Researcher: The target is a DUF5615 domain-containing protein from Bacteroidota, possibly just one domain of it, and the binder is a nanobody.

Target sequence: MKILLDANLSWRLVGLLADHFEDVKHVDRCGLPVPASDQQVWEWAKSNGFAILTCDEDFYHLVLQKGFPPKVVLLKLGNRRTRSIAQVLVSHAEELREFERDPNLGLLEIVS

Starting nanobody: QVKLEESGGGLVQAGRSLRLSCAASEHLFSFDVMGWFRQAPGKERESVAVIDNRRGSISYADSVKGRFTISRDNAKKTLYLQMNSLKPEDTAVYYCAALTKGELRYFSWGQGTQVTVSS

Co-folded model of the target and the binder:
């Protein structure tokens, strides 16, 4: 699973997730403008085969409106430290890979 | 895994009505969001009608307001789309979709049902 982290997530997640996923990138470090628009992030993720990991419901609405790919993982974890966010994601790594492989699923929310 | 199965599509003359049904494998109170989407040939999928229990709202696409009504029957685990005054531009594959509750919430689509509106 290739994961693109949205701007509202810490770039430190890249290092914490790197050993658990095929590729992890952050929107501020992938060649997009800083800041990138939601549309620019969407098109980059689609073209490069990345799922978008975000806390921003705007990408939720984009999946509803445009379909997938790209697939979106929306985090609704509240006020958590970056390491705690990483632990939650790693604990669900197999479910995330199953989600990526399922042709009928395009949106996953992770809630705490 | 939630399973959604659409039915009630078909060929219909403009000005007539159809009711689409979506049978769910779970009770409808298991979903935070339920809705109907459509995809016309050569176009992107668009929302038609959505019930969002988290926001306490029902929304419709501008192109269907006043003609289409979303509803549900919890006892039958069924979501409905009543489509009145159908137009040729309503021709599309219609998809039922729902967002499950829980720690991992999947937004599932059905296989779709074809609606074709002829003049």
């Amino acid at each position: 699973m290739k994961i693109l982290l949205d701007a509202n997530l810490s770039w430190r997640l890249v290092g914490l997730l790197a050993d658990h996923f095929e590729d992890v990138k952050h929107v501020d470090r992938c060649g997009l403008p800083v800041p990138a628009s939601d549309q620019q992030v969407w098109e980059w993720a689609k073209s490069n085969g990345f799922a978008i990991l975000t806390c921003d419901e705007d990408f939720y609405h984009l999946v509803l409106q445009k379909g997938f790919p790209p697939k979106v993982v929306l985090l609704k974890l509240g006020n958590r430290r970056t390491r705690s966010i990483a632990q939650v994601l790693v604990s669900h790594a197999e479910e995330l890979r199953e989600f990526e492989r399922d042709p009928n699923l395009g949106l996953l929310e992770i809630v705490s | 895994q939630v399973k959604l199965e659409e039915s009630g599509g078909g060929l219909v003359q403009a000005g007539r009505s159809l009711r689409l049904s979506c049978a769910a494998s779970e009770h409808l109170f298991s979903f935070d969001v339920m809705g109907w989407f459509r995809q016309a040939p050569g176009k992107e999928r668009e929302s038609v009608a959505v019930i969002d229990n988290r926001r306490g709202s029902i929304s419709y696409a501008d192109s269907v307001k006043g003609r289409f009504t979303i509803s549900r029957d919890n006892a039958k685990k069924t979501l409905y789309l009543q489509m009145n005054s159908l137009k040729p531009e309503d021709t599309a594959v219609y998809y039922c979709a729902a967002l499950t509750k829980g720690e991992l919430r999947y937004f599932s689509w059905g296989q779709g049902t074809q609606v074709t509106v002829s003049s």

Where do they meet?

Modeller: All structures and binding effects here are computed, not measured, and numbering is sequential along each chain rather than by an antibody scheme. The site combines a target strand, G106 to V111, with nearby helices and loops. The binder's CDR3 loop pairs with that strand through backbone hydrogen bonds from E103, R105 and F107, while its L104 and Y106 rest on largely hydrophobic surface. Binder R54 and R105 form salt bridges with target E109.

Researcher: How does binding shift, if at all, with F107W?

Modeller: It is predicted to shift downward. Binder F107 lies against target L64 and L107, whereas tryptophan yields no reliable pose. The larger ring may not fit.

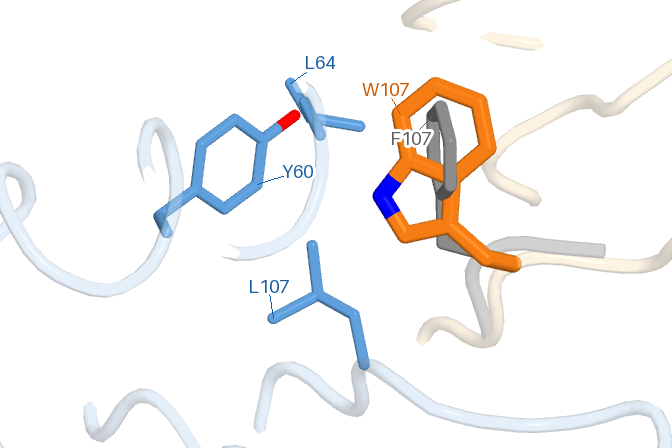
F107W near target Y60, L64 and L107, with the old side chain gray, the new one orange and target residues blue. Only one of the repeated predictions is pictured each time, with dashes for its possible hydrogen bonds; the text goes by what most predictions agree on, which may be fewer bonds.

Researcher: In which direction does F107L push binding?

Modeller: Upward, in the prediction, making this the best design so far. Leucine keeps the packing against target L64 and L107 and the backbone bond to the latter. The unchanged contacts don't explain the gain, though a smaller hydrophobic group may fit more comfortably.

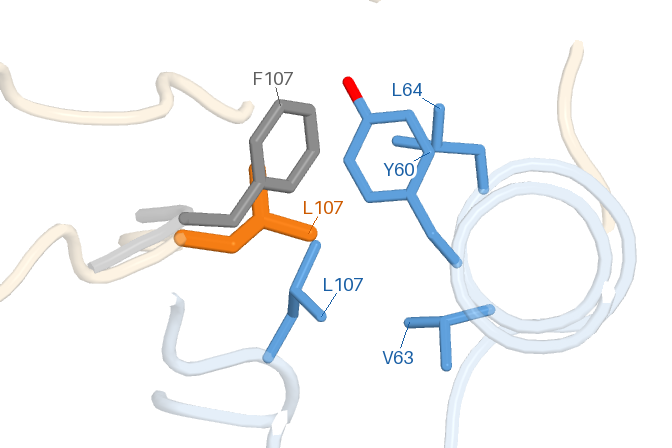
F107L near target Y60, V63, L64 and L107.

Researcher: Building on that, are E103R, L104I and L107D together good or bad news?

Modeller: Very bad news for predicted binding. Binder E103 and L107 pair with the target strand, and L104 touches target H92, E95, L108 and I110; the variant cannot be placed with confidence. Burying aspartate among leucines is a plausible cost, but this step doesn't isolate it.

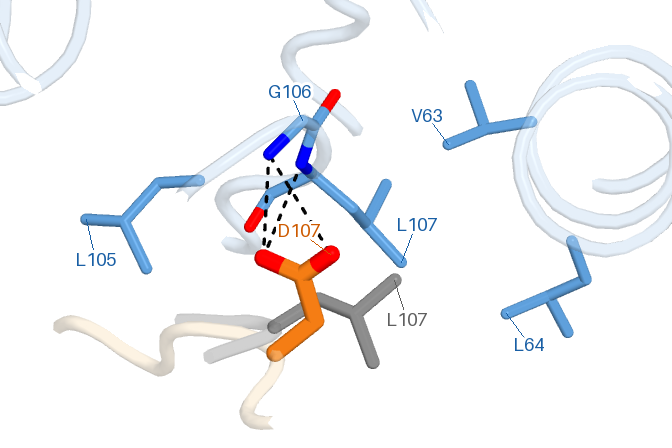
L107D near target V63, L64 and L107.

Researcher: Summarise the binding consequence of V33A.

Modeller: Essentially unaltered predicted binding, so valine stays. In CDR1, V33 only grazes target Y60, while alanine sits against target L64. Binder D52 and R54 gain contacts with target Y60, and R55 with target H61, yet these bring no clear benefit.

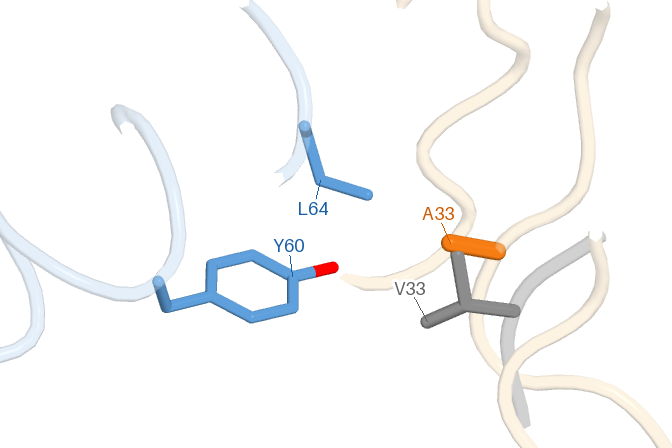
V33A near target Y60 and L64.

Researcher: How does binding shift with R105S?

Modeller: The computed shift is downward. Serine keeps the backbone bond to target E109 but loses arginine's salt bridge to it and the packing against target E109 and V111. Strand pairing alone seems insufficient here.

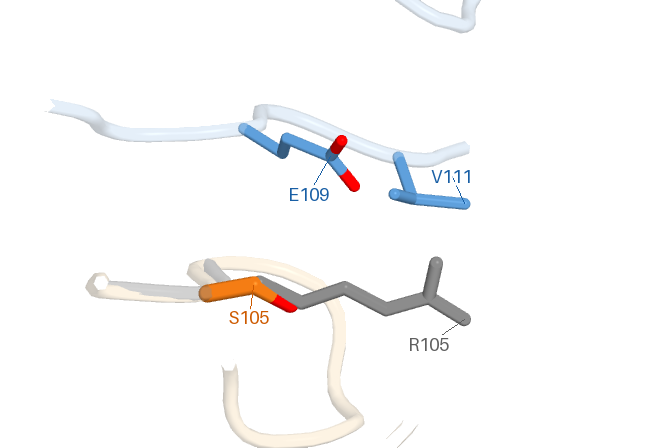
R105S near target E109 and V111.

Researcher: Which way does Y106L push binding?

Modeller: Sharply downward, as modelled. Binder Y106 nestles against target F99, L105 and L108, and leucine gives no dependable pose. This patch may need a broad aromatic ring as well as hydrophobicity.

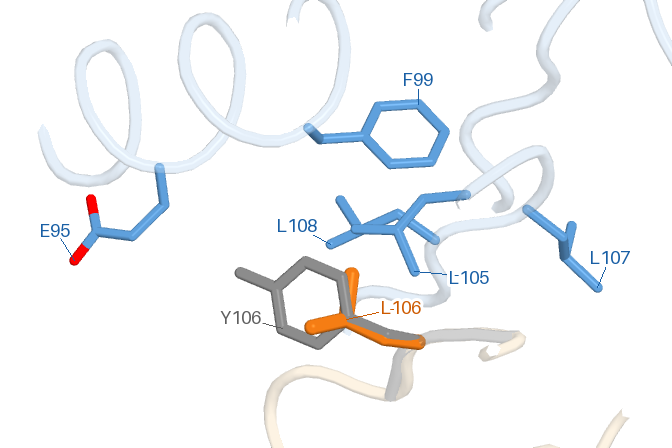
Y106L near target F99, L105 and L108.

Researcher: Is S108D good or bad news?

Modeller: Very bad news, by the prediction. Binder S108, in CDR3, only brushes target N104 and L105, yet aspartate leaves the placement uncertain. Such light contacts don't explain the loss, though a charge may be hard to accommodate there.

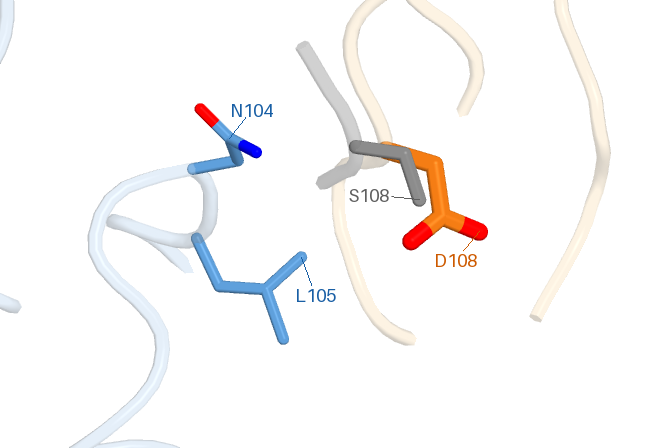
S108D near target N104 and L105.

Researcher: Summarise the consequence of R55E, K101S and E103Y together.

Modeller: Greatly enhanced predicted binding, and all three join F107L in the best design so far. In CDR2, R55 hardly reaches target E57, whereas E55 packs against and hydrogen-bonds to target H61, despite the like charge of E57 nearby. Binder position 101 has no steady contact before or after, and Y103 keeps the backbone bond to target V111.

Elsewhere, binder V33 gains packing with target L64, D52 a hydrogen bond to target Y60, and L107 a backbone bond to target G106, while R105 loses its packing against target E109. No single mutation can take the credit.

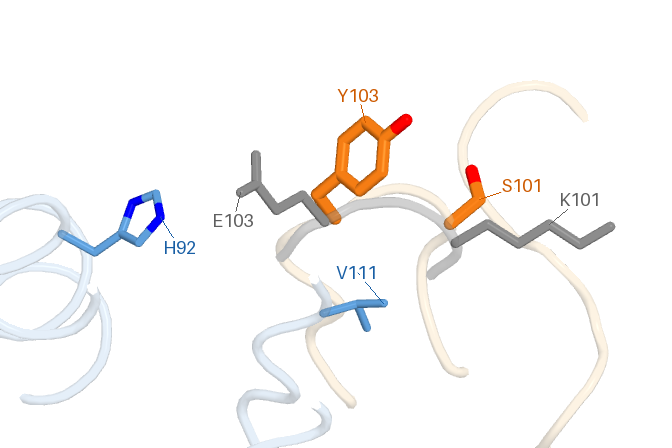
E103Y and K101S, shown with target H92 and V111.

Researcher: From that design, how does binding shift with R105W?

Modeller: Far downward, in the prediction. Tryptophan keeps the backbone bond to target E109 and leans on that residue, but gives up the salt bridge and the contact with target V111. Binder R54 and E55 also lose some contact with target Y60 and H61. Bulk apparently cannot replace the charge.

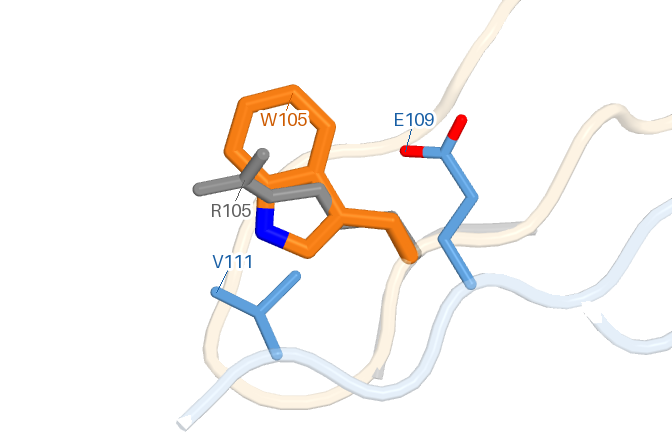
R105W near target E109 and V111.

Researcher: In which direction does V50L push binding?

Modeller: Strongly downward, as computed. V50, in CDR2, rests on target L64, which the longer leucine scarcely touches. Hydrogen bonds from binder S47 to the backbone of target L64 and from binder D52 to target Y60 disappear too, suggesting that leucine unsettles this face.

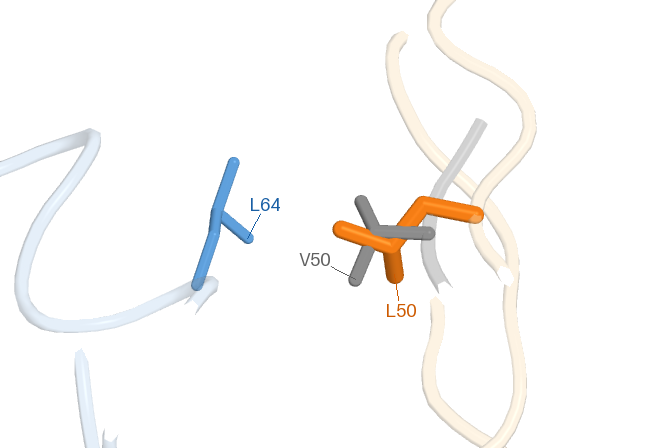
V50L near target L64.

Researcher: What is the news for Y103K, L104T and R105Y together?

Modeller: Very bad for predicted binding, with no trustworthy pose. The original residues supply a backbone bond to target V111, packing around target L108 and I110, and a salt bridge to target E109. Losing hydrophobic surface at binder 104 or charge at 105 could each contribute.

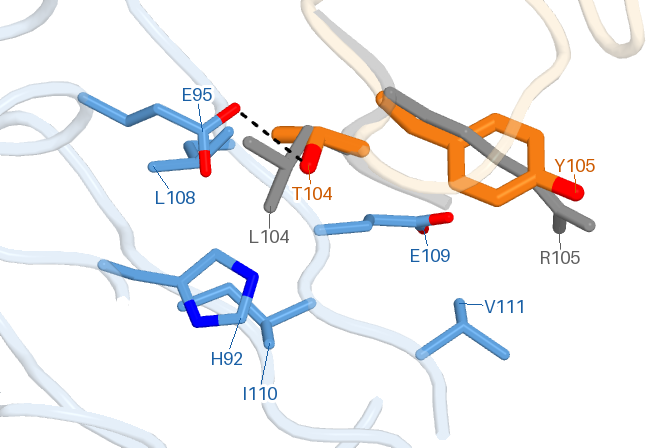
L104T and R105Y near target H92, E95, L108, E109, I110 and V111.

Researcher: Summarise the consequence of D52N, R54H and Y106L.

Modeller: Greatly reduced predicted binding. Binder D52 and R54 hydrogen-bond to target Y60, R54 pairs with target E109, and Y106 covers the patch around target F99. The variant has no clear placement. Y106L is already damaging alone, so the other two cannot be judged separately.

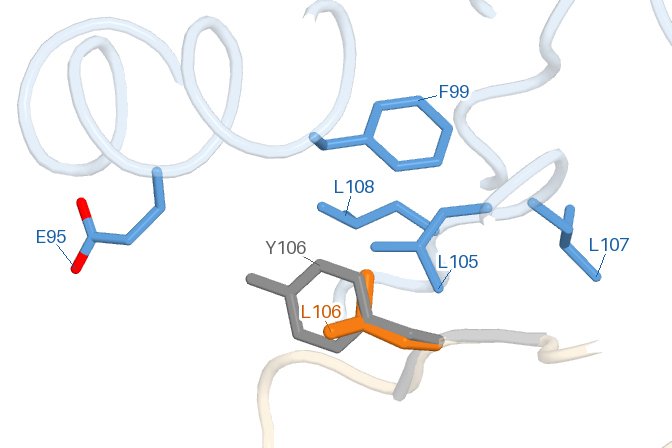
Y106L near target E95, F99, L105 and L108.

Researcher: How does binding shift with L107F?

Modeller: Steeply downward, as modelled. The restored phenylalanine keeps the backbone bonds to target G106 and L107 and adds packing against target L64. However, binder V33, E55 and L99 lose their packing against target L64, H61 and E109, respectively. The ring may make its own contact at its neighbours' expense.

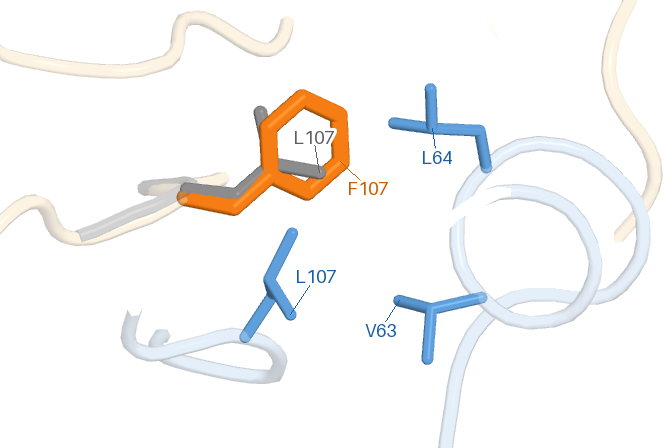
L107F near target V63, L64 and L107.

Researcher: Which way do L99V, L107S and S108N push binding?

Modeller: Far downward, by the prediction, and the pose becomes uncertain. Beforehand, binder L99 lies against target E109, binder L107 against target L107, and S108 at the margin. Shrinking both leucines probably removes useful packing, though the effects aren't separated.

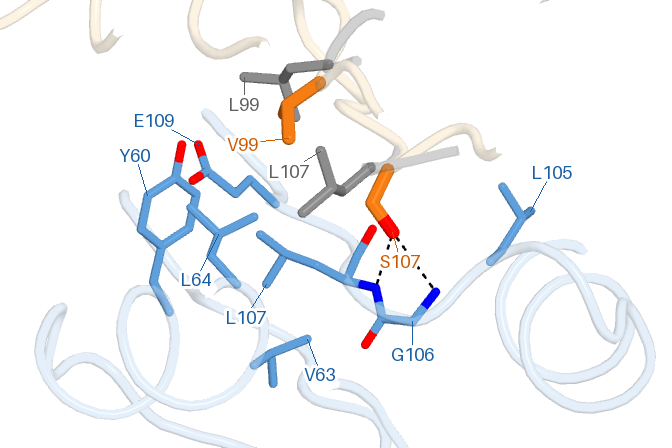
L107S and L99V near target Y60, L64, L107 and E109.

Researcher: Are E55D, L99F and Y103L good or bad news?

Modeller: Very bad news for computed binding. The original residues contact target H61, E109 and V111, respectively, and no reliable arrangement emerges for the variant. Aspartate might fall short of the histidine, or phenylalanine might crowd the interface, but the cause is unresolved.

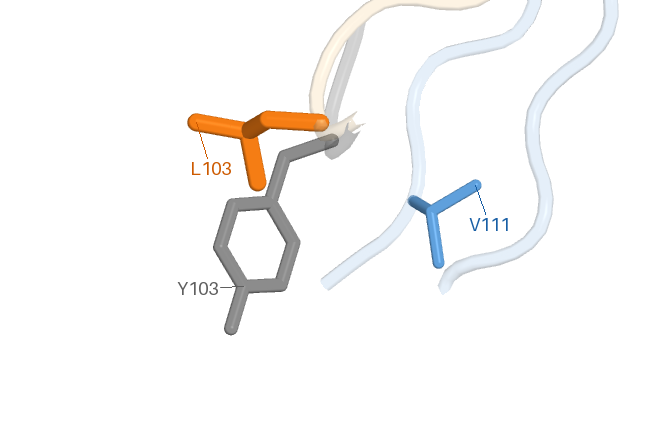
Y103L near target V111.

Researcher: Summarise the consequence of L99Y, R105F and L107V.

Modeller: Much reduced predicted binding, without a dependable pose. Binder L99 and R105 engage target E109, and binder L107 sits on the target strand. Phenylalanine cannot make arginine's salt bridge, which fits earlier losses, although the other mutations may matter too.

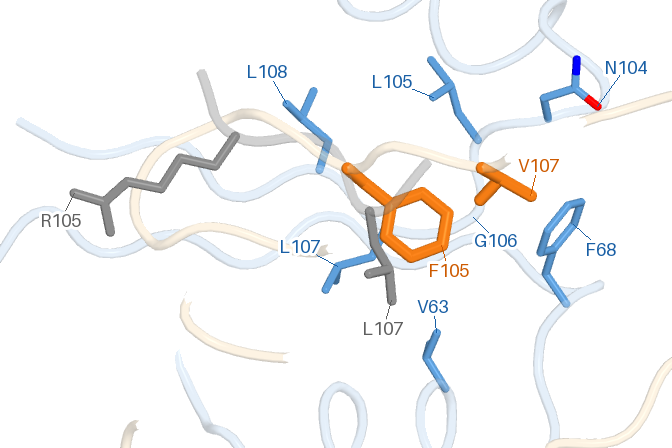
R105F and L107V laid onto the earlier design's pose, with target V63, F68 and N104 to L108.

Researcher: How does binding shift with R54F?

Modeller: It is predicted to fall sharply. Binder R54 packs against and hydrogen-bonds to target Y60, and forms a salt bridge with target E109 despite target K76 nearby. The variant cannot be confidently placed, plausibly because phenylalanine offers neither polar interaction.

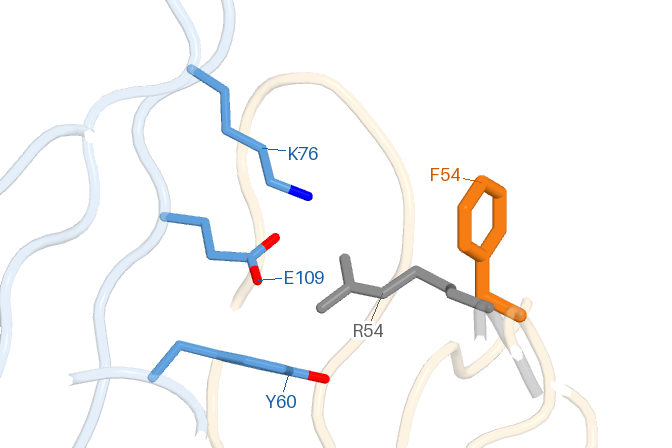
R54F laid onto the earlier design's pose, near target Y60, K76 and E109.

Researcher: In which direction does R105N push binding?

Modeller: Far downward, as computed. Asparagine keeps the backbone bond and makes another hydrogen bond to target E109, but loses the salt bridge and the packing against target V111. A short, neutral group seems a poor substitute for arginine's charge and reach.

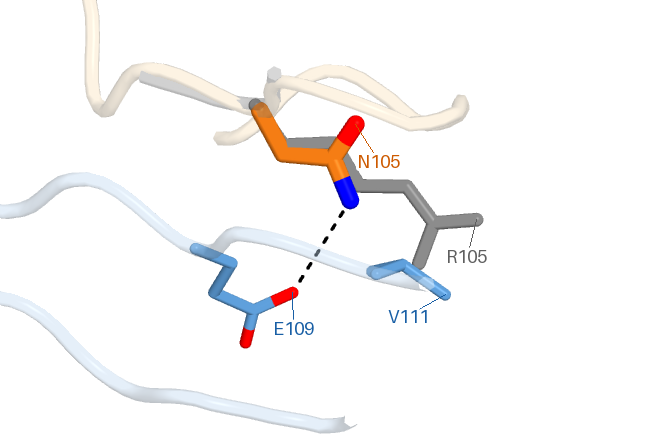
R105N near target E109 and V111.

Researcher: Is T100G good or bad news?

Modeller: Very bad news for predicted binding, though neither residue steadily touches the target. Binder S47, D52 and E55 lose hydrogen bonds to target L64, Y60 and H61, while E44 gains a salt bridge to target K66 and R105 gains packing against target E109. Glycine may loosen CDR3 and change how the nanobody sits.

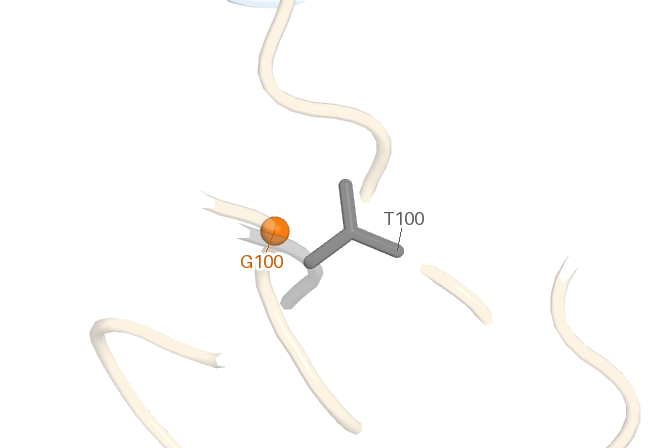
T100G, with no target residue close enough to be drawn.

Researcher: Which design is best overall?

Modeller: The one carrying R55E, K101S, E103Y and F107L. Its predicted binding is far better than the starting design's, and its modelled interface is moderately confident.

Final sequence: QVKLEESGGGLVQAGRSLRLSCAASEHLFSFDVMGWFRQAPGKERESVAVIDNREGSISYADSVKGRFTISRDNAKKTLYLQMNSLKPEDTAVYYCAALTSGYLRYLSWGQGTQVTVSS

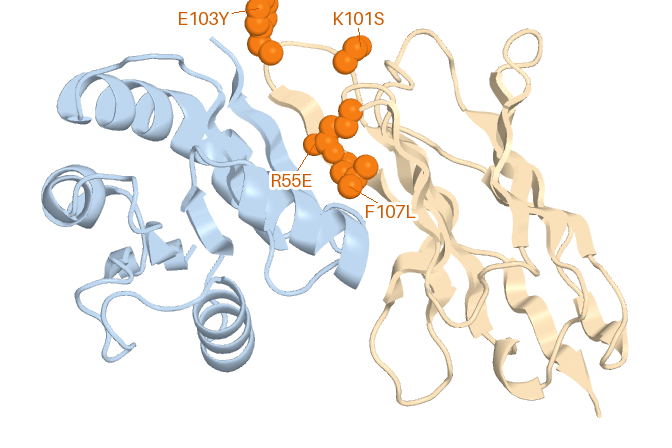
The whole final complex, with the target pale blue, the binder pale orange and side chains that differ from the start as orange spheres.

Researcher: What does this target want from a binder?

Modeller: The predictions favor a CDR3 that pairs with the target strand through binder positions 103, 105 and 107. Along it, they favor leucine at 104 against target L108 and I110, an aromatic tyrosine at 106 against target F99, arginine at 105 for target E109, and leucine over a larger ring at 107.

On the neighbouring helix, they favor a compact valine at binder 50 against target L64, and hydrogen bonds from binder D52 and R54 to target Y60, with R54 also reaching target E109. Binder E55, which meets target H61, is favored as part of a set with S101 and Y103.

They argue against an uncharged residue at binder 105, phenylalanine at 54, leucine at 50 or 106, aspartate at 108 and glycine at 100. Those last two positions suggest that residues with little or no target contact can still be important to the fit.